# Nanobody substitutions at the surface of a plant methyltransferase

The target was an S-adenosyl-L-methionine-dependent methyltransferase from the flowering-plant group Pentapetalae, possibly a single domain of it. The site comprised strands and neighbouring helices, which a nanobody (VHH) approached with its CDR2 and CDR3 loops. All structures and binding changes described here were computed from modelled interfaces, not measured.

Target sequence: MSCWSAENATKAYLNTLKMGQKAKEPAVAEFISALAAGNTAQLMVVACAGAADSTTLALVTAAHQTGGHVVCIVPSHEELSASKKVLGVNASQVQFMVGAAQEEQVLLSQADFVLIDCNLVSHGEIVKAIQSGGGGMQNGTVVVGYNALNCRGSWWSSGSKTQLLPPRKRAFGDKIWSKCY

Starting nanobody: QVQLVESGGGSVQAGGSLRLSCAASGTTLSTYSVGWFRQAPGKEREGVAALEDDGDFPYYADSVKGRFTVSLDNAKNTVYLQMNSLKPEDTALYYCAAAKVIIFTPPYESLVKYWGQGTQVTVSA

Predicted starting complex, target first:
Amino acid sequence: MSCWSAENATKAYLNTLKMGQKAKEPAVAEFISALAAGNTAQLMVVACAGAADSTTLALVTAAHQTGGHVVCIVPSHEELSASKKVLGVNASQVQFMVGAAQEEQVLLSQADFVLIDCNLVSHGEIVKAIQSGGGGMQNGTVVVGYNALNCRGSWWSSGSKTQLLPPRKRAFGDKIWSKCY
Amino acid sequence: QVQLVESGGGSVQAGGSLRLSCAASGTTLSTYSVGWFRQAPGKEREGVAALEDDGDFPYYADSVKGRFTVSLDNAKNTVYLQMNSLKPEDTALYYCAAAKVIIFTPPYESLVKYWGQGTQVTVSA
């Protein structure tokens, strides 16, 4: 199984931001949507640190293009309720789970696209669970971390052959990373 | 151990109604997404109706939307499928399912944690 180069797409996006262009910066959410749709994602999982936000809406948009499914994992029933309020009518396009994404190994093993809020303490454990599961059904799993300043930890040093060091460029800070597994 | 036991299947003429029941033991259904799958002869098993664990968002396959209604009775720990305006193409073995998340299409039925034994629904023209 192979991924198209999500890593190259992410690097190009980040380098464009670094070049200081005057045009309005596209939101991370719009880029996430394009990346998921471009990967033809069929099962997309987002691990939220709190309530769902615009990154979940980005995956809903991608699902409209691919015919895929969005599963949103939130930490508690309080965040579930808040997420449904935030998403409004779009909440019906999302399946919700309450809990810890790293414990959902069957779900993660079938996912094509996994979006991780790096504000989650367990973000590294989620990546390890994906690596252990061997990726998605037909094409490896694209893993995207946002709020990326918090992703620089244990999973980068795990010893995986596919481990990619975060692309650290100082122009605008780190917003996002991606990797194919 | 967890058991899901379906009942209410049978034979009916087109346009008729049936109500399926699935009683659970060994777990509390309100902590799961619960729903119904069906398998017609020669076809893959597909999801038809489900509820999230809070009950706010029932989900239906397009082929049954408006005709089928899924509901959960927490006091009886039982999920129901009310099937109205039945058609011959609804003929299938119907299974109760419980999972953390239910996705109707193959291959994602593998996410289901507990299955019932199935109850036959036959709709004659």
């Amino acid at each position: 199984m192979s991924c198209w180069s999500a890593e190259n797409a992410t690097k190009a996006y980040l380098n464009t931001l670094k070049m200081g262009q005057k045009a309005k910066e596209p939101a991370v959410a719009e880029f996430i949507s394009a990346l998921a749709a471009g990967n033809t994602a069929q099962l997309m999982v987002v691990a939220c640190a709190g309530a769902a936000d615009s990154t979940t809406l980005a995956l809903v948009t991608a699902a409209h293009q691919t015919g895929g499914h969005v599963v949103c994992i939130v930490p508690s029933h309080e965040e579930l309720s808040a997420s449904k309020k935030v998403l409004g009518v779009n909440a019906s396009q999302v399946q919700f789970m309450v809990g810890a994404a790293q414990e959902e190994q069957v779900l993660l093993s079938q996912a094509d696209f996994v979006l991780i809020d790096c504000n989650l303490v367990s973000h590294g454990e989620i990546v390890k669970a994906i690596q252990s599961g061997g990726g998605g059904m037909q094409n490896g799993t694209v893993v995207v971390g946002y709020n990326a300043l918090n992703c620089r930890g244990s999973w980068w040093s795990s010893g995986s052959k596919t481990q990619l060091l975060p692309p650290r460029k100082r122009a605008f800070g780190d917003k996002i990373w991606s990797k194919c597994y | 151990q967890v058991q899901l036991v379906e009942s209410g299947g049978g034979s009916v003429q087109a346009g008729g109604s049936l109500r399926l029941s699935c009683a659970a033991s060994g777990t509390t259904l309100s902590t799961y997404s619960v729903g119904w799958f069906r398998q017609a002869p020669g076809k893959e098993r597909e999801g038809v109706a489900a509820l999230e664990d809070d009950g706010d968002f029932p989900y239906y396959a397009d082929s049954v939307k408006g005709r089928f209604t899924v509901s959960l009775d927490n006091a009886k720990n039982t999920v129901y499928l009310q099937m109205n305006s039945l058609k011959p193409e609804d003929t299938a073995l119907y299974y109760c399912a419980a999972a953390k998340v239910i996705i109707f299409t193959p291959p994602y039925e593998s996410l289901v944690k507990y299955w019932g034994q199935g109850t036959q629904v036959t709709v004659s023209a």

Residues were numbered sequentially along each chain, not by an antibody scheme. Every substitution was made in the nanobody, on the best design so far, and judged against that design.

## CDR3 and adjoining CDR2 positions

In trial 1, the predicted strength of binding shrank for the CDR3 variant I102L. Ile102 had only grazed target Gln95, yet with leucine the nanobody could not be placed reliably. So light a contact did not explain the loss, although isoleucine's branching near the backbone may have helped shape the loop.

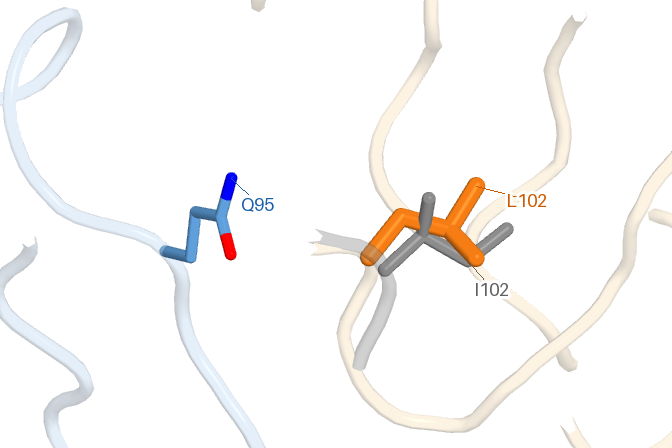
I102L beside target Gln95, with the old side chain in gray, the new one in orange and target residues in blue. Throughout, dashed lines are the polar contacts of just the one model drawn; the description keeps to bonds found in a majority of the models.

When S110L was introduced into CDR3 in trial 2, the modelled complex was far weaker. Ser110 had hydrogen-bonded to target Gln110, and the variant had no dependable binding orientation. Leucine lacks the hydroxyl and is much bulkier, and either difference could have mattered.

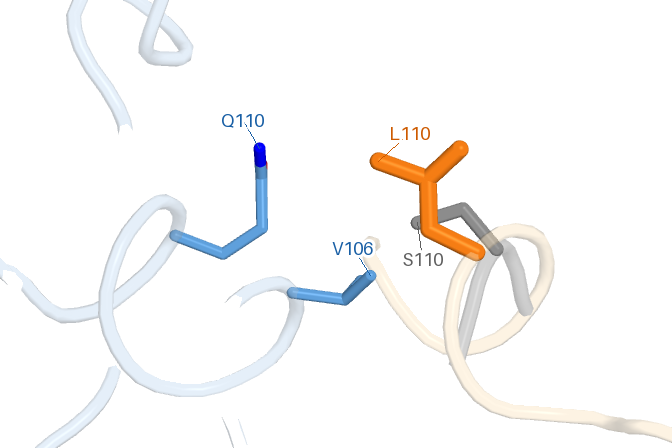
S110L with target Val106 and Gln110.

In the K100L variant of trial 3, predicted recognition of the target was far poorer. Lys100 of CDR3 had rested against target Met97 and formed a salt bridge with target Glu104, whereas the variant's placement was uncertain. Lysine probably suited this spot by combining a long nonpolar stem with a charged tip, which leucine lacks.

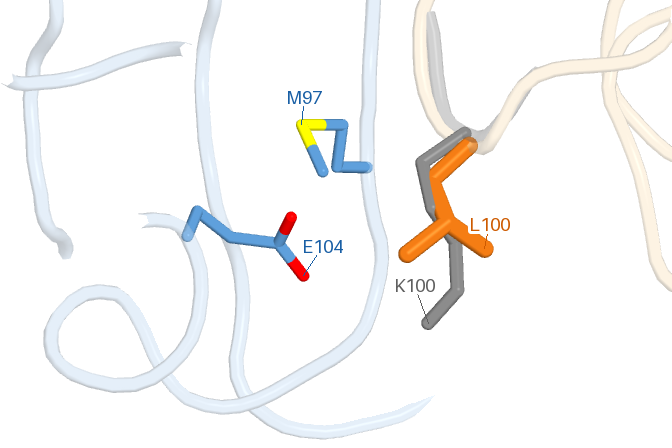
K100L laid onto the earlier design's pose, with target Met97 and Glu104.

With F57Q, I102S and L111Y together in trial 4, predicted binding weakened greatly. Phe57 of CDR2 had lain against target Lys84. In CDR3, Ile102 had brushed target Gln95, and Leu111 had met the nonpolar helix residues Val106 and Leu107 of the target. All three positions became more polar and no credible complex emerged, but no single substitution could be blamed.

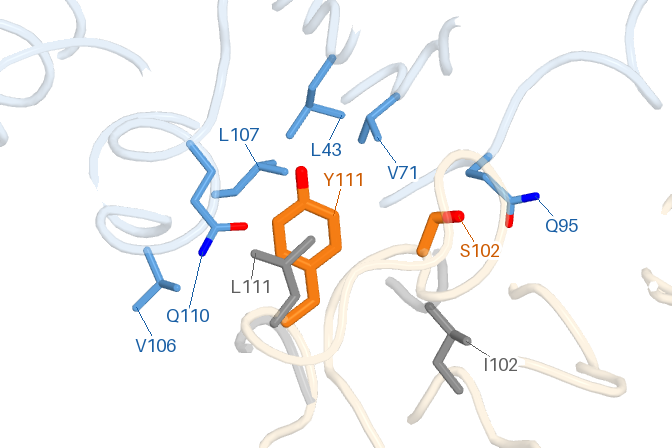
L111Y and I102S laid onto the earlier design's pose, with target residues including Gln95, Val106 and Leu107.

Trial 5 combined D54T, D56Y and K100W, giving a variant likely to bind far less avidly than the best design so far. In CDR2, Asp54 had only skimmed target Leu80, and Asp56 had no regular partner. The variant's position was unresolved. Tryptophan could not reproduce the salt bridge from Lys100 to target Glu104, although removing two CDR2 charges may also have contributed.

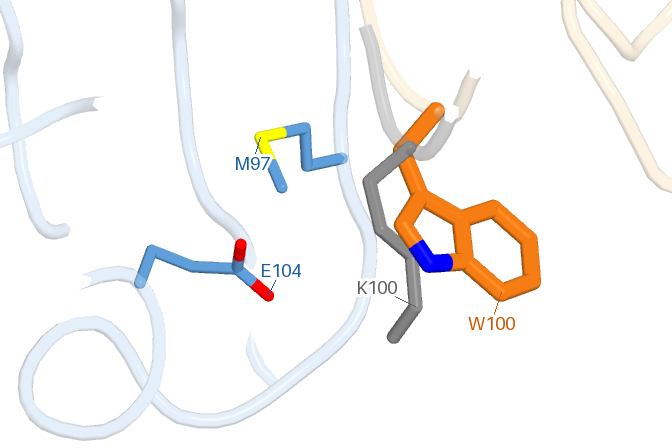
K100W with target Met97 and Glu104.

In trial 6, F57W, K100I and I103L appeared to impair modelled binding severely. They altered the contacts with target Lys84, with Met97 and Glu104, and with His69, respectively, and left no trustworthy arrangement. The changes at 57 and 103 were chemically conservative, so the lost charge at 100 was the likeliest cause, though it was not isolated.

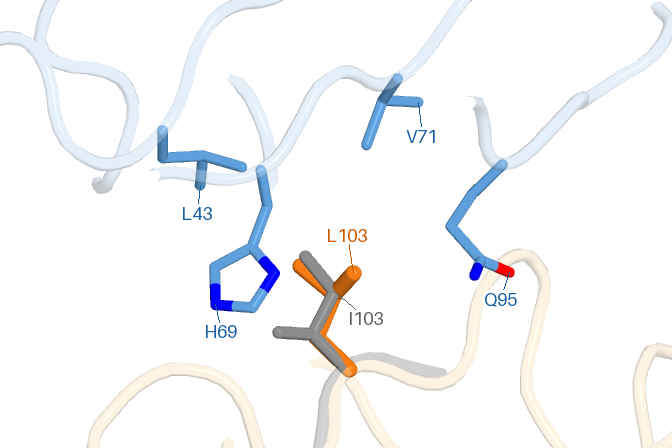
I103L laid onto the earlier design's pose, with target Leu43, His69, Val71 and Gln95.

For the K100S, P107M and S110G variant of trial 7, computed binding strength fell sharply. Besides the Lys100 contacts, these CDR3 changes affected Pro107, which had touched target Met137, and the hydrogen bond from Ser110 to target Gln110. The nanobody again could not be positioned with confidence. Losing a proline and gaining a glycine may also have loosened the loop. None of these variants was carried forward.

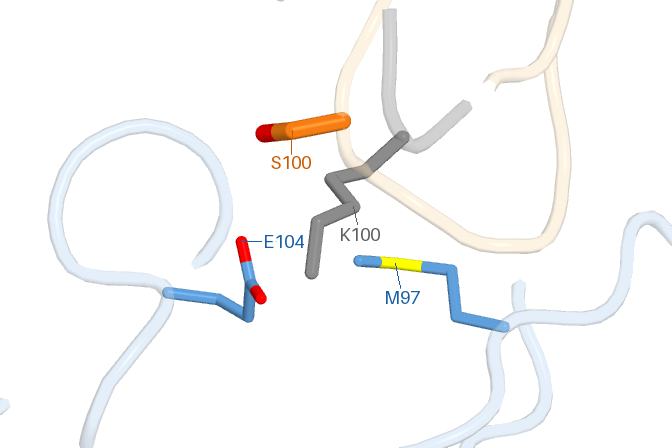
K100S laid onto the earlier design's pose, with target Met97 and Glu104.

## CDR2 near target Lys84

When F57R was introduced alone in trial 8, the predicted complex was tighter. Phenylalanine had lain against target Lys84, whereas arginine leaned on target Ser92 and hydrogen-bonded to the backbone of Ser92 and Val94. Its long reach and multiple hydrogen-bond donors plausibly suited these backbone groups. Nanobody Asp56 also gained a salt bridge with Lys84, while Glu52 lost its hydrogen bond to the target Phe96 backbone. This became the best design so far.

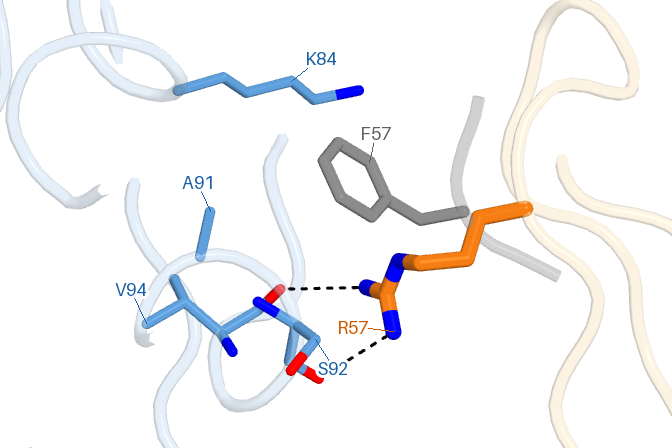
F57R with target Lys84, Ala91, Ser92 and Val94.

In the D56S variant of trial 9, predicted recognition was about equal to that of the best design so far. Serine replaced the salt bridge to target Lys84 with a hydrogen bond, and nanobody Arg57 gained a bond to the target Ala91 backbone. A neutral polar group thus seemed adequate here, but Asp56 was retained.

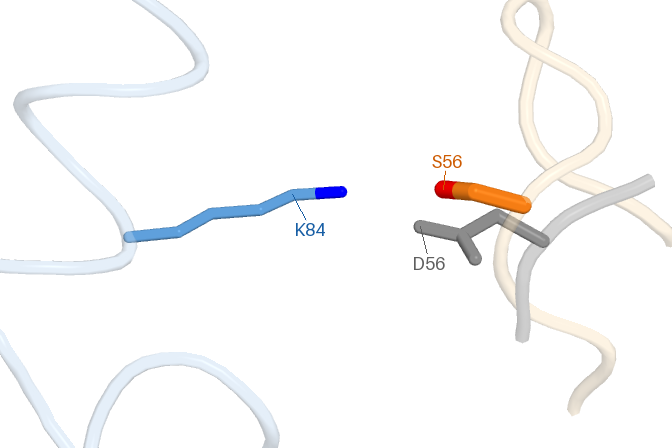
D56S with target Lys84.

## CDR3 near target Val106 and His69

With L111M in trial 10, modelled binding weakened. Methionine kept leucine's contacts with target Val106 and Leu107 and also reached Gln110. Elsewhere, nanobody Glu52 regained its bond to the target Phe96 backbone and Ile103 met target Leu43, but the salt bridge from Asp56 to target Lys84 disappeared. The added contacts brought no benefit, perhaps because branched leucine fitted the helix better than flexible methionine.

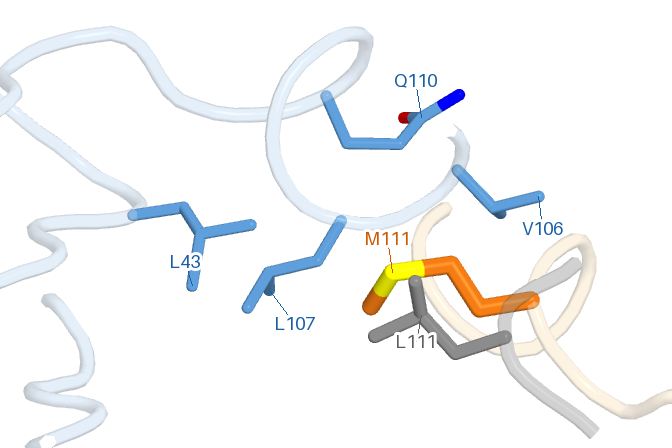
L111M with target Leu43, Val106, Leu107 and Gln110.

Trial 11 repeated S110L on the design carrying Arg57, and the variant was likely to bind far less avidly. Here Ser110 had made only glancing contact with target Val106 and Gln110, yet leucine again left the orientation undetermined. With no hydrogen bond to lose this time, crowding was the more plausible explanation.

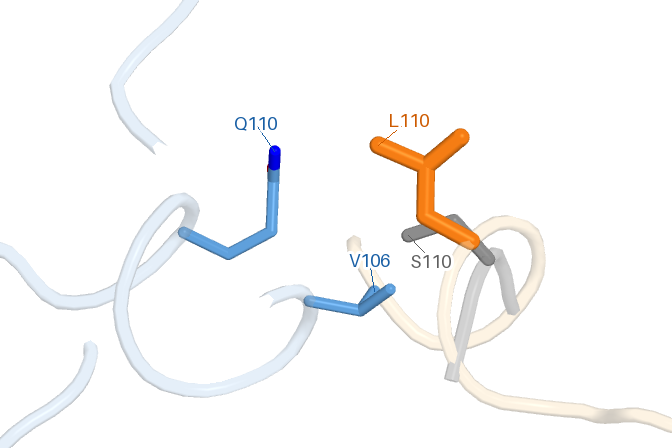
S110L with target Val106 and Gln110.

In trial 12, T105I appeared to impair predicted binding greatly. Thr105 had hydrogen-bonded to His69 on a target strand, and the variant had no reliable placement. Isoleucine keeps threonine's branching but is larger and lacks the hydroxyl, suggesting that a small polar partner suited this histidine. None of these three substitutions was kept.

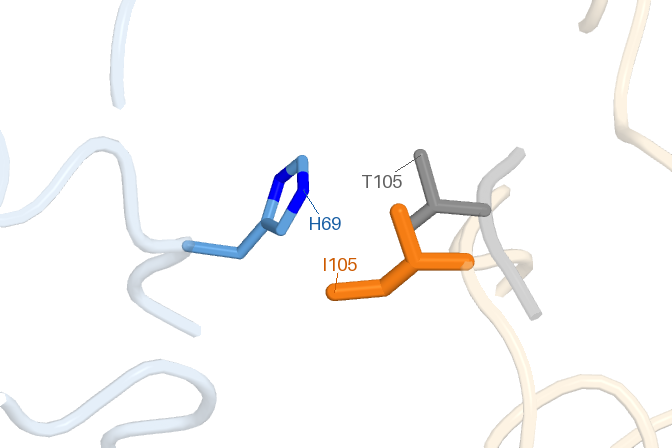
T105I with target His69.

## CDR2 along the target helices and strand

For the R57N variant of trial 13, predicted binding strength shrank. Asparagine lost arginine's contacts with target Ser92 and Val94 and merely brushed target Lys84, while nanobody Asp56 lost its salt bridge. Although it can donate hydrogen bonds, asparagine was probably too short to reach that stretch of backbone. Arg57 stayed.

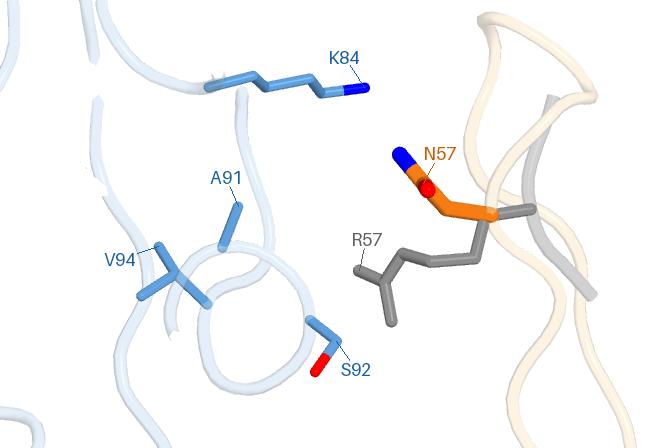
R57N with target Lys84, Ala91, Ser92 and Val94.

When D53W, G55E and S110A were introduced together in trial 14, the modelled complex was far tighter. Neither Asp53 nor Gly55 had engaged the target consistently. Trp53 lay against target His77, Leu80, Phe96 and Val98, a largely nonpolar patch between helix and strand that suited a broad aromatic ring, and hydrogen-bonded to the Phe96 backbone. Glu55 formed a salt bridge with target Lys84, replacing those from nanobody Glu52 and Asp56. Ala110, like serine, only grazed target Val106 and Gln110.

Elsewhere, nanobody Val101 gained contact with target Val71 and Leu111 with target Gln110, while Tyr59 stopped resting against target Gln95. The new contacts pointed to CDR2, but the individual contributions were not separated. All three substitutions were carried forward.

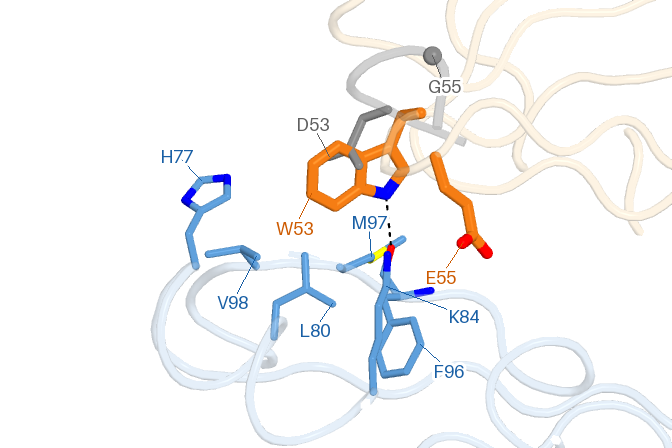
D53W and G55E with target His77, Leu80, Lys84, Phe96, Met97 and Val98.

## Loop positions outside direct contact

In the CDR3 variant F104L of trial 15, predicted recognition improved. Neither side chain made lasting contact with the target, so the effect was presumably indirect, perhaps through loop conformation. Nanobody Glu52 regained its bond to the target Phe96 backbone, Asp54 met target Leu80 and Ile103 met target Leu43, while Leu111 lost contact with target Gln110. This became the best design so far.

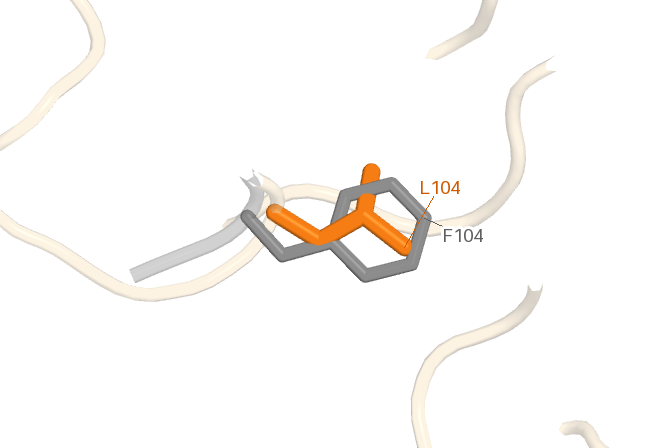
Close-up of F104L, with no target residue near enough to be drawn.

With P58A in trial 16, computed binding weakened. Neither residue at this CDR2 position engaged the target. However, nanobody Glu52 lost its bond to the target Phe96 backbone and Tyr59 exchanged a hydrogen bond to target Gln95 for simple packing, although Leu111 regained target Gln110. Proline's rigidity may have kept the nearby polar groups aligned, and it was retained.

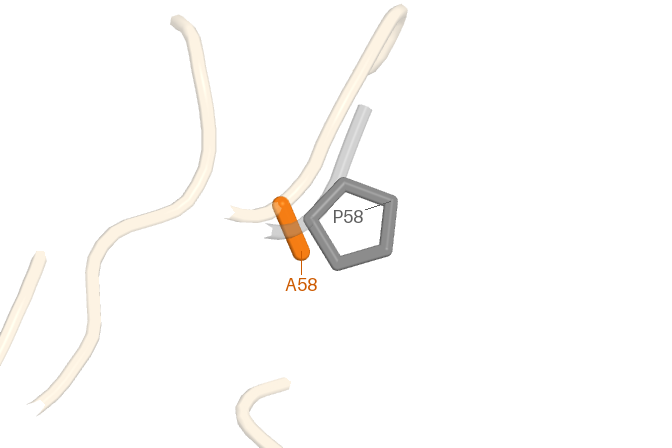
Close-up of P58A, with no target residue near enough to be drawn.

The K113D variant of trial 17 was likely to bind far less avidly than the best design so far. This CDR3 position had no persistent target contact with either residue. Nanobody Pro107 gained contacts with target Leu43 and Gln110, and Ala110 with Gln110, while Asp54, Glu55 and Tyr108 lost their packing against target Leu80, Lys84 and Leu43, respectively. The charge reversal may have shifted the loop, but the contacts did not clearly explain so large a loss. Lys113 was retained.

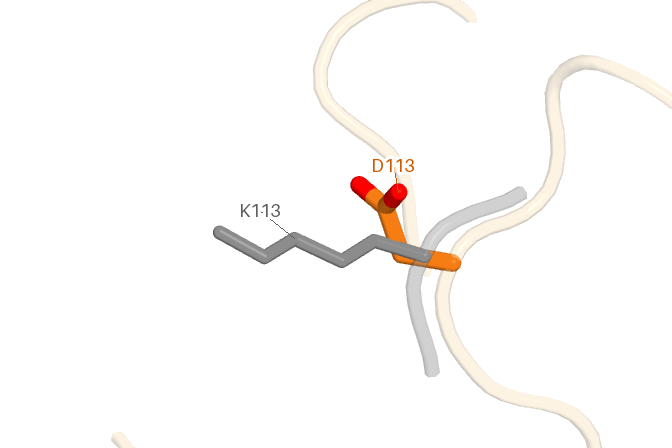
Close-up of K113D, with no target residue near enough to be drawn.

## The interface as a whole

The best design overall came from trial 15 and carried D53W, G55E, F57R, F104L and S110A. It was predicted to bind far better than the starting nanobody, with a confidently modelled interface.

Final nanobody: QVQLVESGGGSVQAGGSLRLSCAASGTTLSTYSVGWFRQAPGKEREGVAALEWDEDRPYYADSVKGRFTVSLDNAKNTVYLQMNSLKPEDTALYYCAAAKVIILTPPYEALVKYWGQGTQVTVSA

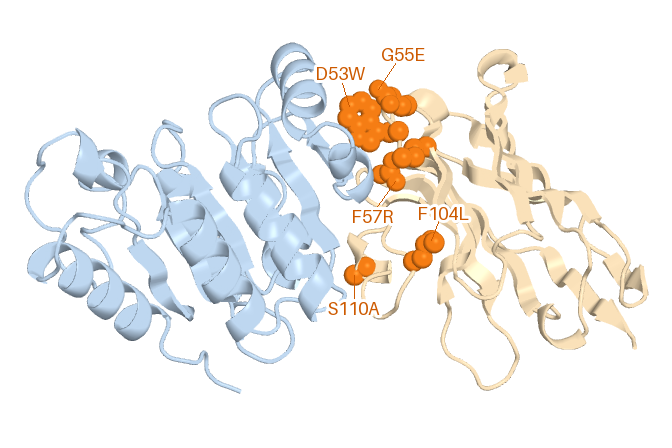
The whole final complex, with the target in pale blue, the nanobody in pale orange and side chains that differ from the start as orange spheres.

In CDR2, the predictions favored a long hydrogen-bond donor, Arg57, directed at the target backbone around Ser92. They also favored a combination that placed aromatic Trp53 on the target patch around Leu80 and Phe96 and acidic Glu55 beside Lys84, which Asp54 also bridged in the final model.

In CDR3, they favored Lys100 for target Met97 and Glu104, the hydroxyl of Thr105 for target His69, Leu111 for target Val106 and Leu107, and a small serine or alanine at 110. Nanobody Val101, Ile103 and Tyr108 supplied further packing, though none was tested alone. At positions with little side-chain contact, Pro58, Ile102, Leu104 and Lys113 were preferred.

The predictions argued against removing the charge at 100, adding bulk at 110, making 105 nonpolar, shortening 57 or reversing the charge at 113. Even the conservative changes I102L and L111M lowered predicted binding.